Biochemist: The target is a DUF2158 domain-containing protein from Enterobacterales, and the binder is an antibody Fv.

Target: MQHKENNMEFKTGDIVQPKSGGQKMTVKSVDGDSVECTWGTVGEEKTRAFSAQELSPYHEDGDFGVC

Starting design: VH: QVQLQQSGAELVRAGSSVKMSCKASGYTFTDNPMNWVKQRPGQGLEWIGYINPEYDFSSYNEKFKGKTTLTVDRSSSTAYMQLRSLTSEDAAVYFCAREEKGDKEEMYFYLDSWGQGTTLTVSS VL: DIQMTQTTSSLSASLGDRVTISCRASQDVGKDVNWYQQKPDGTVKLLIYYTSKLQSGVPSRFSGSGSGTDYSLTISNLEHEDIATYFCQQAFSLPWTFGGGTKLEIK

This is the structural model for those sequences.
Amino acid sequence: MQHKENNMEFKTGDIVQPKSGGQKMTVKSVDGDSVECTWGTVGEEKTRAFSAQELSPYHEDGDFGVC
Amino acid sequence: QVQLQQSGAELVRAGSSVKMSCKASGYTFTDNPMNWVKQRPGQGLEWIGYINPEYDFSSYNEKFKGKTTLTVDRSSSTAYMQLRSLTSEDAAVYFCAREEKGDKEEMYFYLDSWGQGTTLTVSS
Amino acid sequence: DIQMTQTTSSLSASLGDRVTISCRASQDVGKDVNWYQQKPDGTVKLLIYYTSKLQSGVPSRFSGSGSGTDYSLTISNLEHEDIATYFCQQAFSLPWTFGGGTKLEIK
Repeated sequence: MQHKENNMEFKTGDIVQPKSGGQKMTVKSVDGDSVECTWGTVGEEKTRAFSAQELSPYHEDGDFGVC
Repeated sequence: QVQLQQSGAELVRAGSSVKMSCKASGYTFTDNPMNWVKQRPGQGLEWIGYINPEYDFSSYNEKFKGKTTLTVDRSSSTAYMQLRSLTSEDAAVYFCAREEKGDKEEMYFYLDSWGQGTTLTVSS
Repeated sequence: DIQMTQTTSSLSASLGDRVTISCRASQDVGKDVNWYQQKPDGTVKLLIYYTSKLQSGVPSRFSGSGSGTDYSLTISNLEHEDIATYFCQQAFSLPWTFGGGTKLEIK
């Protein structure tokens, strides 16, 4: 397998966002390069699969004490 | 002036495979996922899946896993859909459609440009 | 999977009329409803996204509304070019699903 630009490894519960821009999301499951994410209101969460390569860890500017 | 030009009508024997194309122009091909939609008379529209051409990543409707393979050729800005093991149930018009999403405050998705469709006929 | 239901499969109206096409989702879809027009020649275009946002280049006589499970497309001042089939679609969760379509005829 050819090594490319670094892939982020994600796990269930990680907080992520699309590199192209978008809301913060929670990783629901991971299957190889496919990362299923949820976002929205608890109980009415949206879901979509993304490539791990199109996601980055979520980080709020000036954030204090947020995981 | 986004344009999606699909390949011509196909008449293919049951049991074989077919590969149809969708050539994109008027935008940067790797900026947007390409979706595929099946239309049968009386069955309405069915979403097949999408491919993100930047990462060569596909996500499929479970109904179409095993039946379809989505690929891209970035150098020609062309998306492809292959259907295998054709049956009469696969006879339909197939569309490619470009996906757009909303801005950072509310993430939502829509298909803002559609190809003209490729008609597939399956013979016994 | 979320079902999208358009109970009216066809309707007929006169030039200049105002018509409303309904779409019901099997669950709350958070306003993630889009509307598409398919002309008789088979070509498809986006009209409305996210319930009520008008796509660029679409005449303002088209509008969308709704929330929860109930959504509608309204066409005012009908013109001959509006002869088409109209589909709603939810983009709330995969797999995305479409309504069965409503065919509009003008007499």

How does the antibody sit?

Structural biologist: The structures and binding changes are all computed predictions, not measurements. Numbering is sequential along each chain, and antibody residues carry VH or VL.

The Fv lies along the target's Lys46–Ser51 strand. Target Arg48 forms a salt bridge with VH Glu99 and is flanked by VH Tyr50, VH Phe109 and VL Leu94. CDR-H2 covers the end of that strand and the helical Gln53 and Glu54, while CDR-H3 reaches target Gln23 and Trp39. VL meets the target's Glu44–Glu45 loop and Lys46.

Biochemist: What happens with VH E99S and E105D together?

Structural biologist: The pair is predicted to be strongly deleterious. VH Glu99 pairs with target Arg48, whereas VH Glu105 only grazes Gln23, and the mutant has no reliable docking. Losing the salt bridge is the likelier cause, though this mutant cannot separate the mutations.

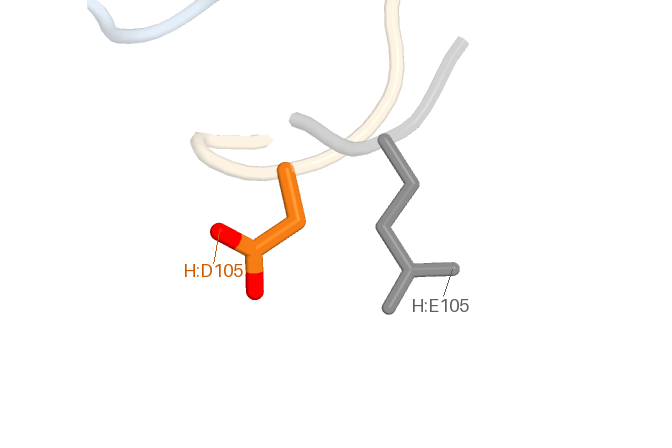
VH E105D overlaid on the earlier pose, with the old side chain gray and the new one orange; target residues, blue in these close-ups, are too distant to appear. Each close-up shows one of several predicted models, with close polar atoms joined by dashes; the text counts only contacts that most of the models share.

Biochemist: And VH E99Y alone?

Structural biologist: That is also predicted to be strongly deleterious, with no dependable pose. Tyrosine is bulkier and uncharged, so it cannot replace the salt bridge to target Arg48. The interface appears to rely on this CDR-H3 glutamate.

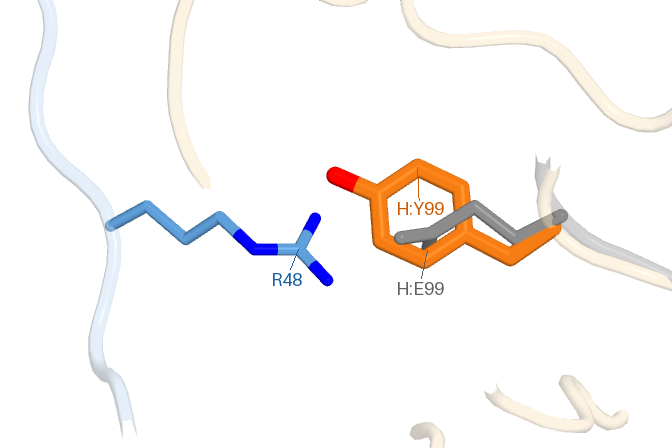
VH E99Y overlaid on the earlier pose, beside target Arg48.

Biochemist: How does VH Y50I fare?

Structural biologist: The prediction is deleterious. This CDR-H2 tyrosine rests against target Arg48 and hydrogen-bonds to the Ala49 backbone. Isoleucine offers neither a flat ring nor a polar group, which may explain why the docking becomes uncertain.

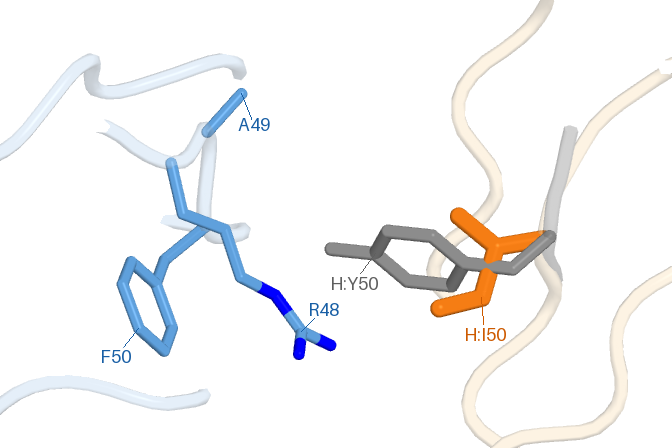
VH Y50I with target Arg48, Ala49 and Phe50.

Biochemist: What about VH E99I with VL L94F?

Structural biologist: Together they are predicted to be strongly deleterious. Both original residues touch target Arg48, the glutamate by charge and the CDR-L3 leucine by packing, and no trustworthy pose remains. Removing the acid could account for that, so we learn little about the phenylalanine.

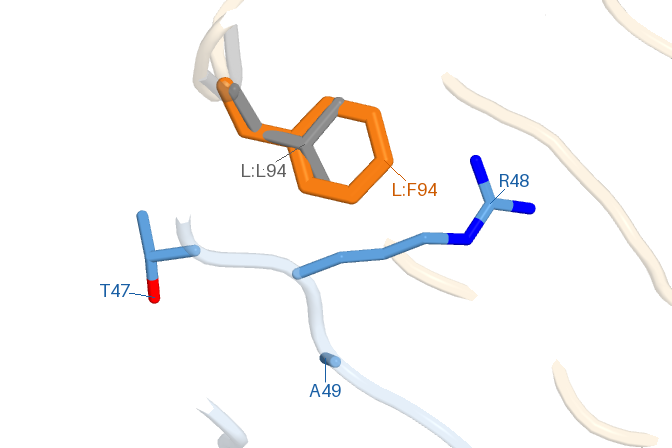
VL L94F overlaid on the earlier pose, near target Thr47, Arg48 and Ala49.

Biochemist: Suppose we combine VH P33T and VL D32P.

Structural biologist: That is predicted to be neutral, so the starting design remains the incumbent, our best so far. VH residue 33 skims target Arg48 either way. VL Pro32, in CDR-L1, still lies against target Lys46 but lacks the aspartate's salt bridge, and VH Met107 loses its backbone hydrogen bond to that lysine. This charge pair seems more expendable than the one at Arg48.

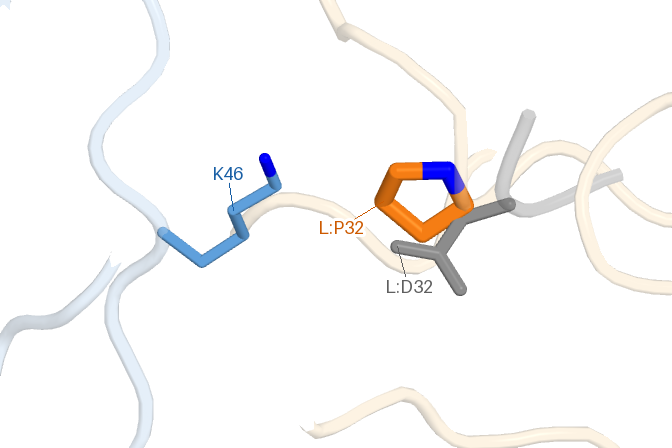
VL D32P beside target Lys46.

Biochemist: What does VL S93R do?

Structural biologist: It comes out neutral in the prediction and is not kept. The CDR-L3 serine hardly reaches target Thr47, while arginine leans on it and hydrogen-bonds to the Glu45 backbone. The cost of ordering a long, flexible side chain may offset those contacts.

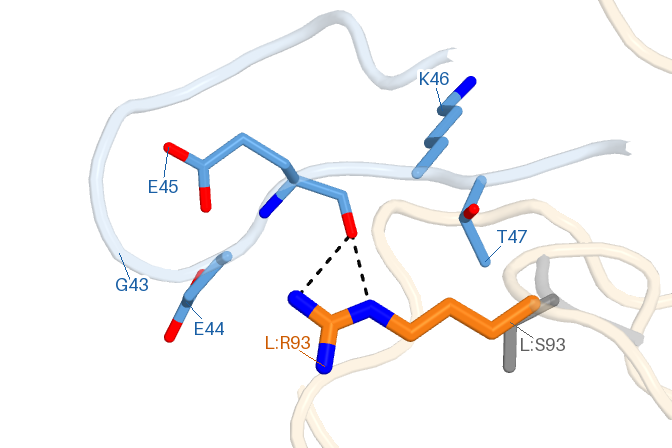
VL S93R along the target stretch from Gly43 to Thr47.

Biochemist: And VH Y55N with VH F109Y?

Structural biologist: This mutant is predicted to be deleterious. In CDR-H2, asparagine trades the tyrosine's packing on target Gln53 and Glu54 for a hydrogen bond to Glu54. VH Tyr109 keeps the phenylalanine's contacts with target Trp39 and Arg48. Nearby, VH Glu105 gains a backbone bond to target Gln23, but VH Met107 loses its backbone bonds to Gln23 and Lys46 and its contact with Met25. Either mutation could be responsible.

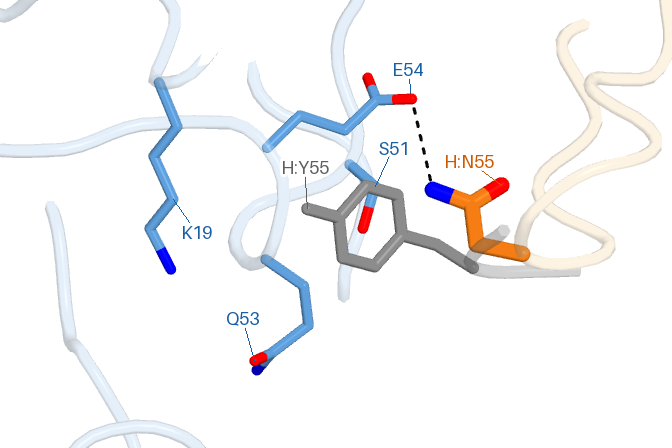
VH Y55N with target Lys19, Ser51, Gln53 and Glu54.

Biochemist: What about VH Y55D by itself?

Structural biologist: It too is predicted to be deleterious. Aspartate only brushes the surface the ring covered, and brings negative charge near target Glu54. VH Tyr50 gains a hydrogen bond to target Arg48, but those from VH Asn52 to Glu54 and VH Lys101 to Gly21 disappear. With the asparagine result, this suggests that small polar residues cover the helix poorly.

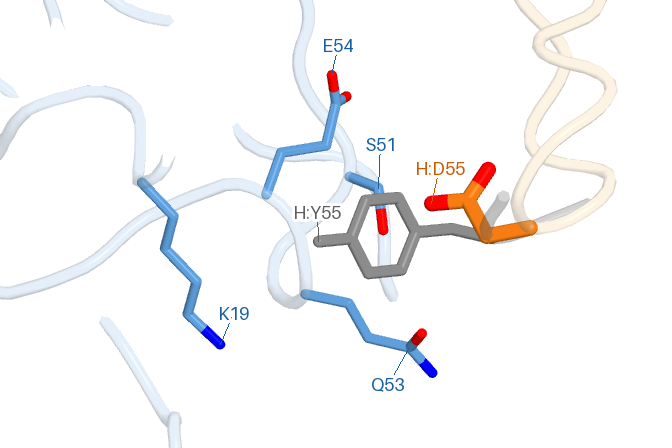
VH Y55D with target Lys19, Ser51, Gln53 and Glu54.

Biochemist: How about VH Y50H?

Structural biologist: The predicted effect is neutral, and the incumbent stands. Histidine makes only glancing contact with target Arg48 and lacks the tyrosine's bond to Ala49, so that bond looks dispensable. Perhaps a flat, polar ring is enough here, which isoleucine cannot supply.

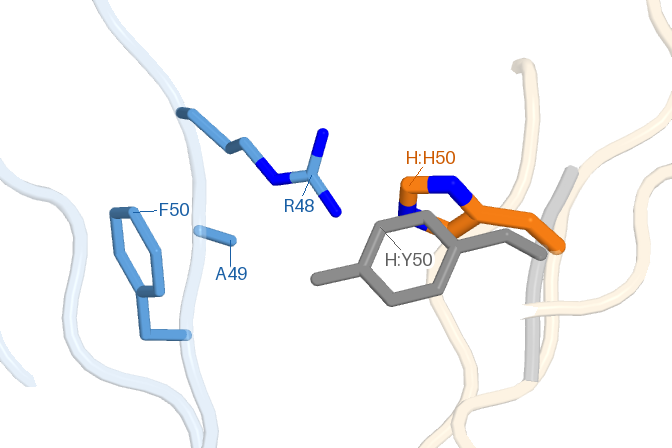
VH Y50H with target Arg48, Ala49 and Phe50.

Biochemist: What follows from VH E106D with VL F92M?

Structural biologist: They are predicted to be beneficial, and this mutant becomes the incumbent. In CDR-H3, the glutamate merely grazed target Gln23, while the shorter aspartate forms a salt bridge with Lys46. In CDR-L3, methionine retains the phenylalanine's packing on target Glu44, Glu45 and Lys46 and adds a main-chain hydrogen bond with Thr47. VH Met107 gives up its backbone bond to Lys46. Both mutations plausibly help, but neither is isolated.

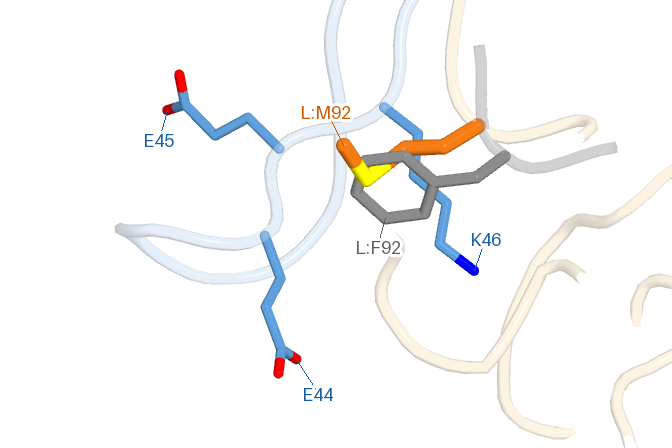
VL F92M with target Glu44, Glu45 and Lys46.

Biochemist: On that background, what about VH Y55F and VL D28T?

Structural biologist: This pair is predicted to be beneficial and is carried forward too. Phenylalanine covers target Gln53 and Glu54 as tyrosine did, so the hydroxyl seems unnecessary. In CDR-L1, threonine keeps the aspartate's contact with target Glu44 without putting like charges together. VH Met107 regains its backbone bond to Lys46, while VL Met92 slips off Glu45. Relief of repulsion is a reasonable explanation, although the credit belongs to the pair.

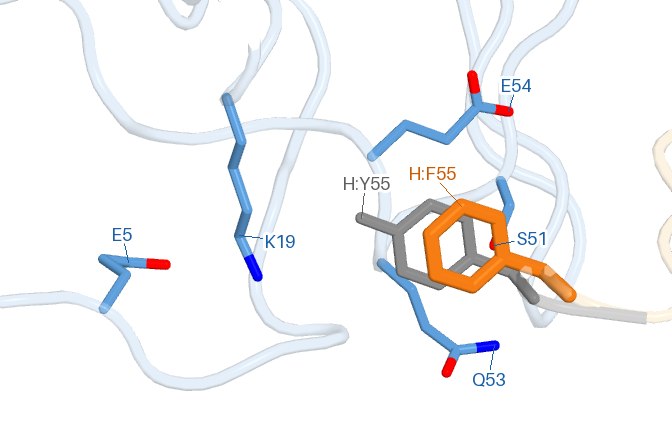
VH Y55F with target Glu5, Lys19, Ser51, Gln53 and Glu54.

Biochemist: What does VH Y50F do?

Structural biologist: It is predicted to be strongly deleterious. Instead of sitting at target Arg48 and Ala49, the ring lies against Lys19 and Ser20, implying a different docking, and VH Met107 loses a backbone bond to Trp39. Since histidine is tolerated and isoleucine is not, I infer that this position favors a ring with some polarity.

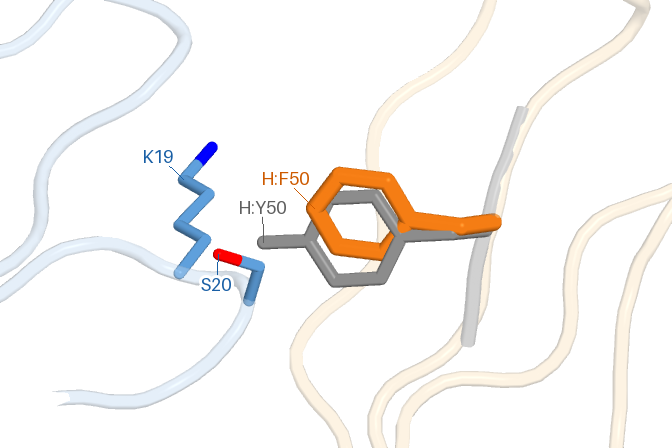
VH Y50F with target Lys19 and Ser20, the earlier binder overlaid on the new pose.

Biochemist: And VH S59I?

Structural biologist: The prediction is again strongly deleterious. This CDR-H2 serine scarcely touches target Ala49. Isoleucine presses against it, but VH Phe57 loses Ala49 and VL Leu94 loses Arg48. The branched side chain probably crowds its neighbors off the strand.

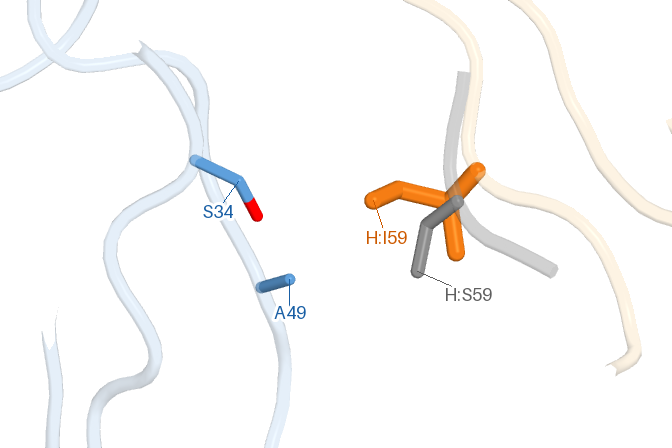
VH S59I with target Ser34 and Ala49.

Biochemist: What happens with VL M92Y?

Structural biologist: That is predicted to be strongly deleterious. Tyrosine packs along target Glu44 through Lys46 and hydrogen-bonds to the backbones of Glu44 and Glu45, but the main-chain bond with Thr47 is gone. The starting phenylalanine lacked it too, so a rigid ring may hinder that pairing. The contacts do not fully explain so large a loss.

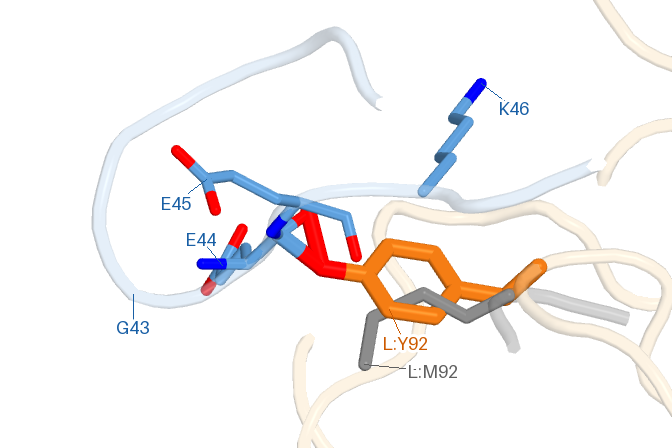
VL M92Y with target Gly43, Glu44, Glu45 and Lys46.

Biochemist: What if VH E99Y comes with VH F109D?

Structural biologist: The combination is predicted to be strongly deleterious, and no credible pose emerges. It removes both the salt bridge to target Arg48 and the ring lying on Trp39 and Arg48. An acid at VH 109 apparently does not rescue E99Y, though its own effect is unknown.

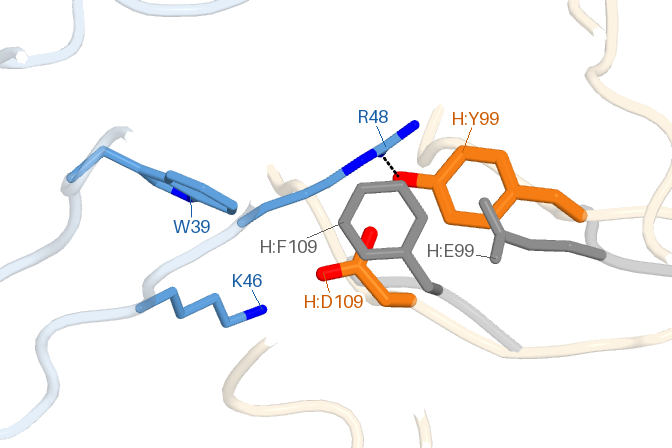
VH F109D and E99Y with target Trp39, Lys46 and Arg48.

Biochemist: How does VL Y50G turn out?

Structural biologist: It is predicted to be deleterious. This CDR-L2 tyrosine only lightly touches target Lys46, and glycine makes no lasting contact. VH Met107 picks up target Gly22 but loses its backbone bond to Trp39, so the ring may help by bracing CDR-H3.

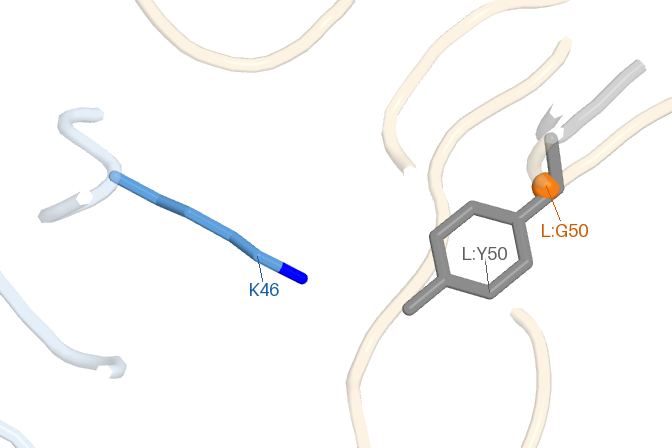
VL Y50G near target Lys46.

Biochemist: And VL L94D?

Structural biologist: This one is predicted to be beneficial, making it the new incumbent. The leucine's packing on target Arg48 gives way to a hydrogen bond from the aspartate's backbone to Thr47, and VH Phe57 gains contact with target Asp33. An acid near Arg48 may be electrostatically favorable, but no salt bridge from it appears.

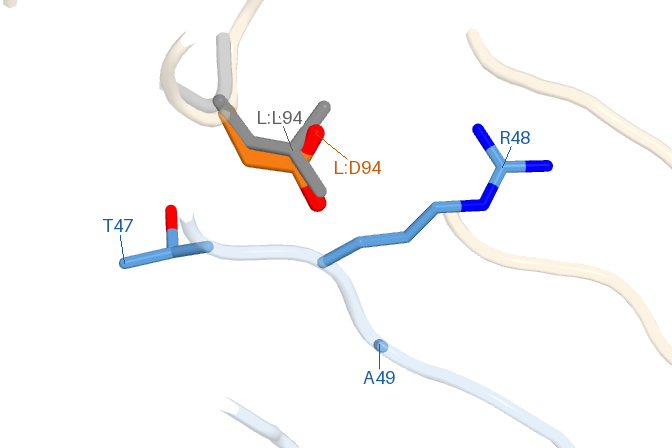
VL L94D with target Thr47, Arg48 and Ala49.

Biochemist: What about VH K104T with VL M92L?

Structural biologist: Their predicted effect is neutral, so neither is kept. VH residue 104, in CDR-H3, has no persistent target contact either way. Leucine preserves the methionine's packing and main-chain bond with target Thr47, and also reaches Glu45. VL Ser93 settles against Thr47, while VH Asp106 loses its salt bridge to Lys46. Another nonaromatic hydrophobic residue thus seems acceptable at VL 92.

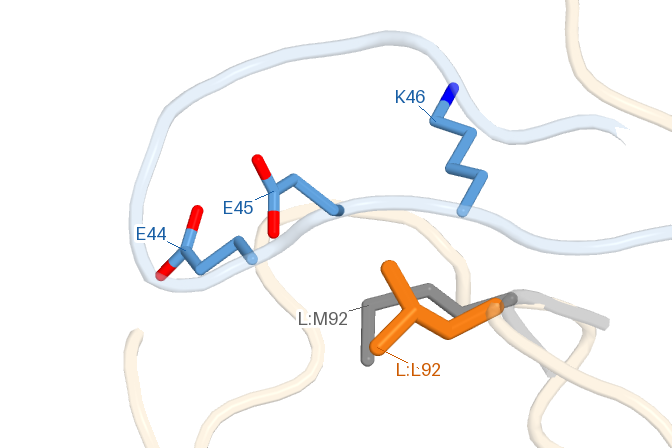
VL M92L with target Glu44, Glu45 and Lys46.

Biochemist: Which design is best overall?

Structural biologist: The one carrying VH Y55F and E106D with VL D28T, F92M and L94D. It is predicted to bind far better than the start, with a confidently modelled interface.

Final design: VH: QVQLQQSGAELVRAGSSVKMSCKASGYTFTDNPMNWVKQRPGQGLEWIGYINPEFDFSSYNEKFKGKTTLTVDRSSSTAYMQLRSLTSEDAAVYFCAREEKGDKEDMYFYLDSWGQGTTLTVSS VL: DIQMTQTTSSLSASLGDRVTISCRASQTVGKDVNWYQQKPDGTVKLLIYYTSKLQSGVPSRFSGSGSGTDYSLTISNLEHEDIATYFCQQAMSDPWTFGGGTKLEIK

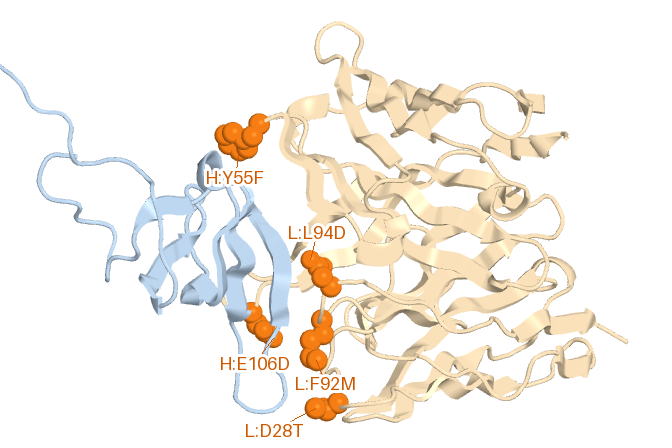
The final complex, with the target pale blue, the binder pale orange and side chains that differ from the start as orange spheres.

Biochemist: So what does this target want from a binder?

Structural biologist: The predictions favor an interface built around target Arg48, with glutamate at VH 99 and a polar ring, tyrosine or histidine, at VH 50. They favor an aromatic residue at VH 55 over target Gln53 and Glu54, and room left at VH 59. The best design also keeps VH Phe57 on the strand and VH Met107 and Phe109 against target Trp39, although their side chains are not tested singly.

Along the target's Glu44–Thr47 stretch, the favored arrangement has methionine or leucine at VL 92 and aspartate at VL 94, both bonding to Thr47 through their backbones. Uncharged threonine at VL 28 faces Glu44, and aspartates at VH 106 and VL 32 flank Lys46, though each of those salt bridges can be lost in a neutral mutant.

The predictions argue against removing VH Glu99 or the VL Tyr50 ring, and against purely hydrophobic residues at VH 50, small polar ones at VH 55, isoleucine at VH 59 and tyrosine at VL 92. An added contact is no guarantee of predicted gain, especially when it displaces existing ones along the target's strand.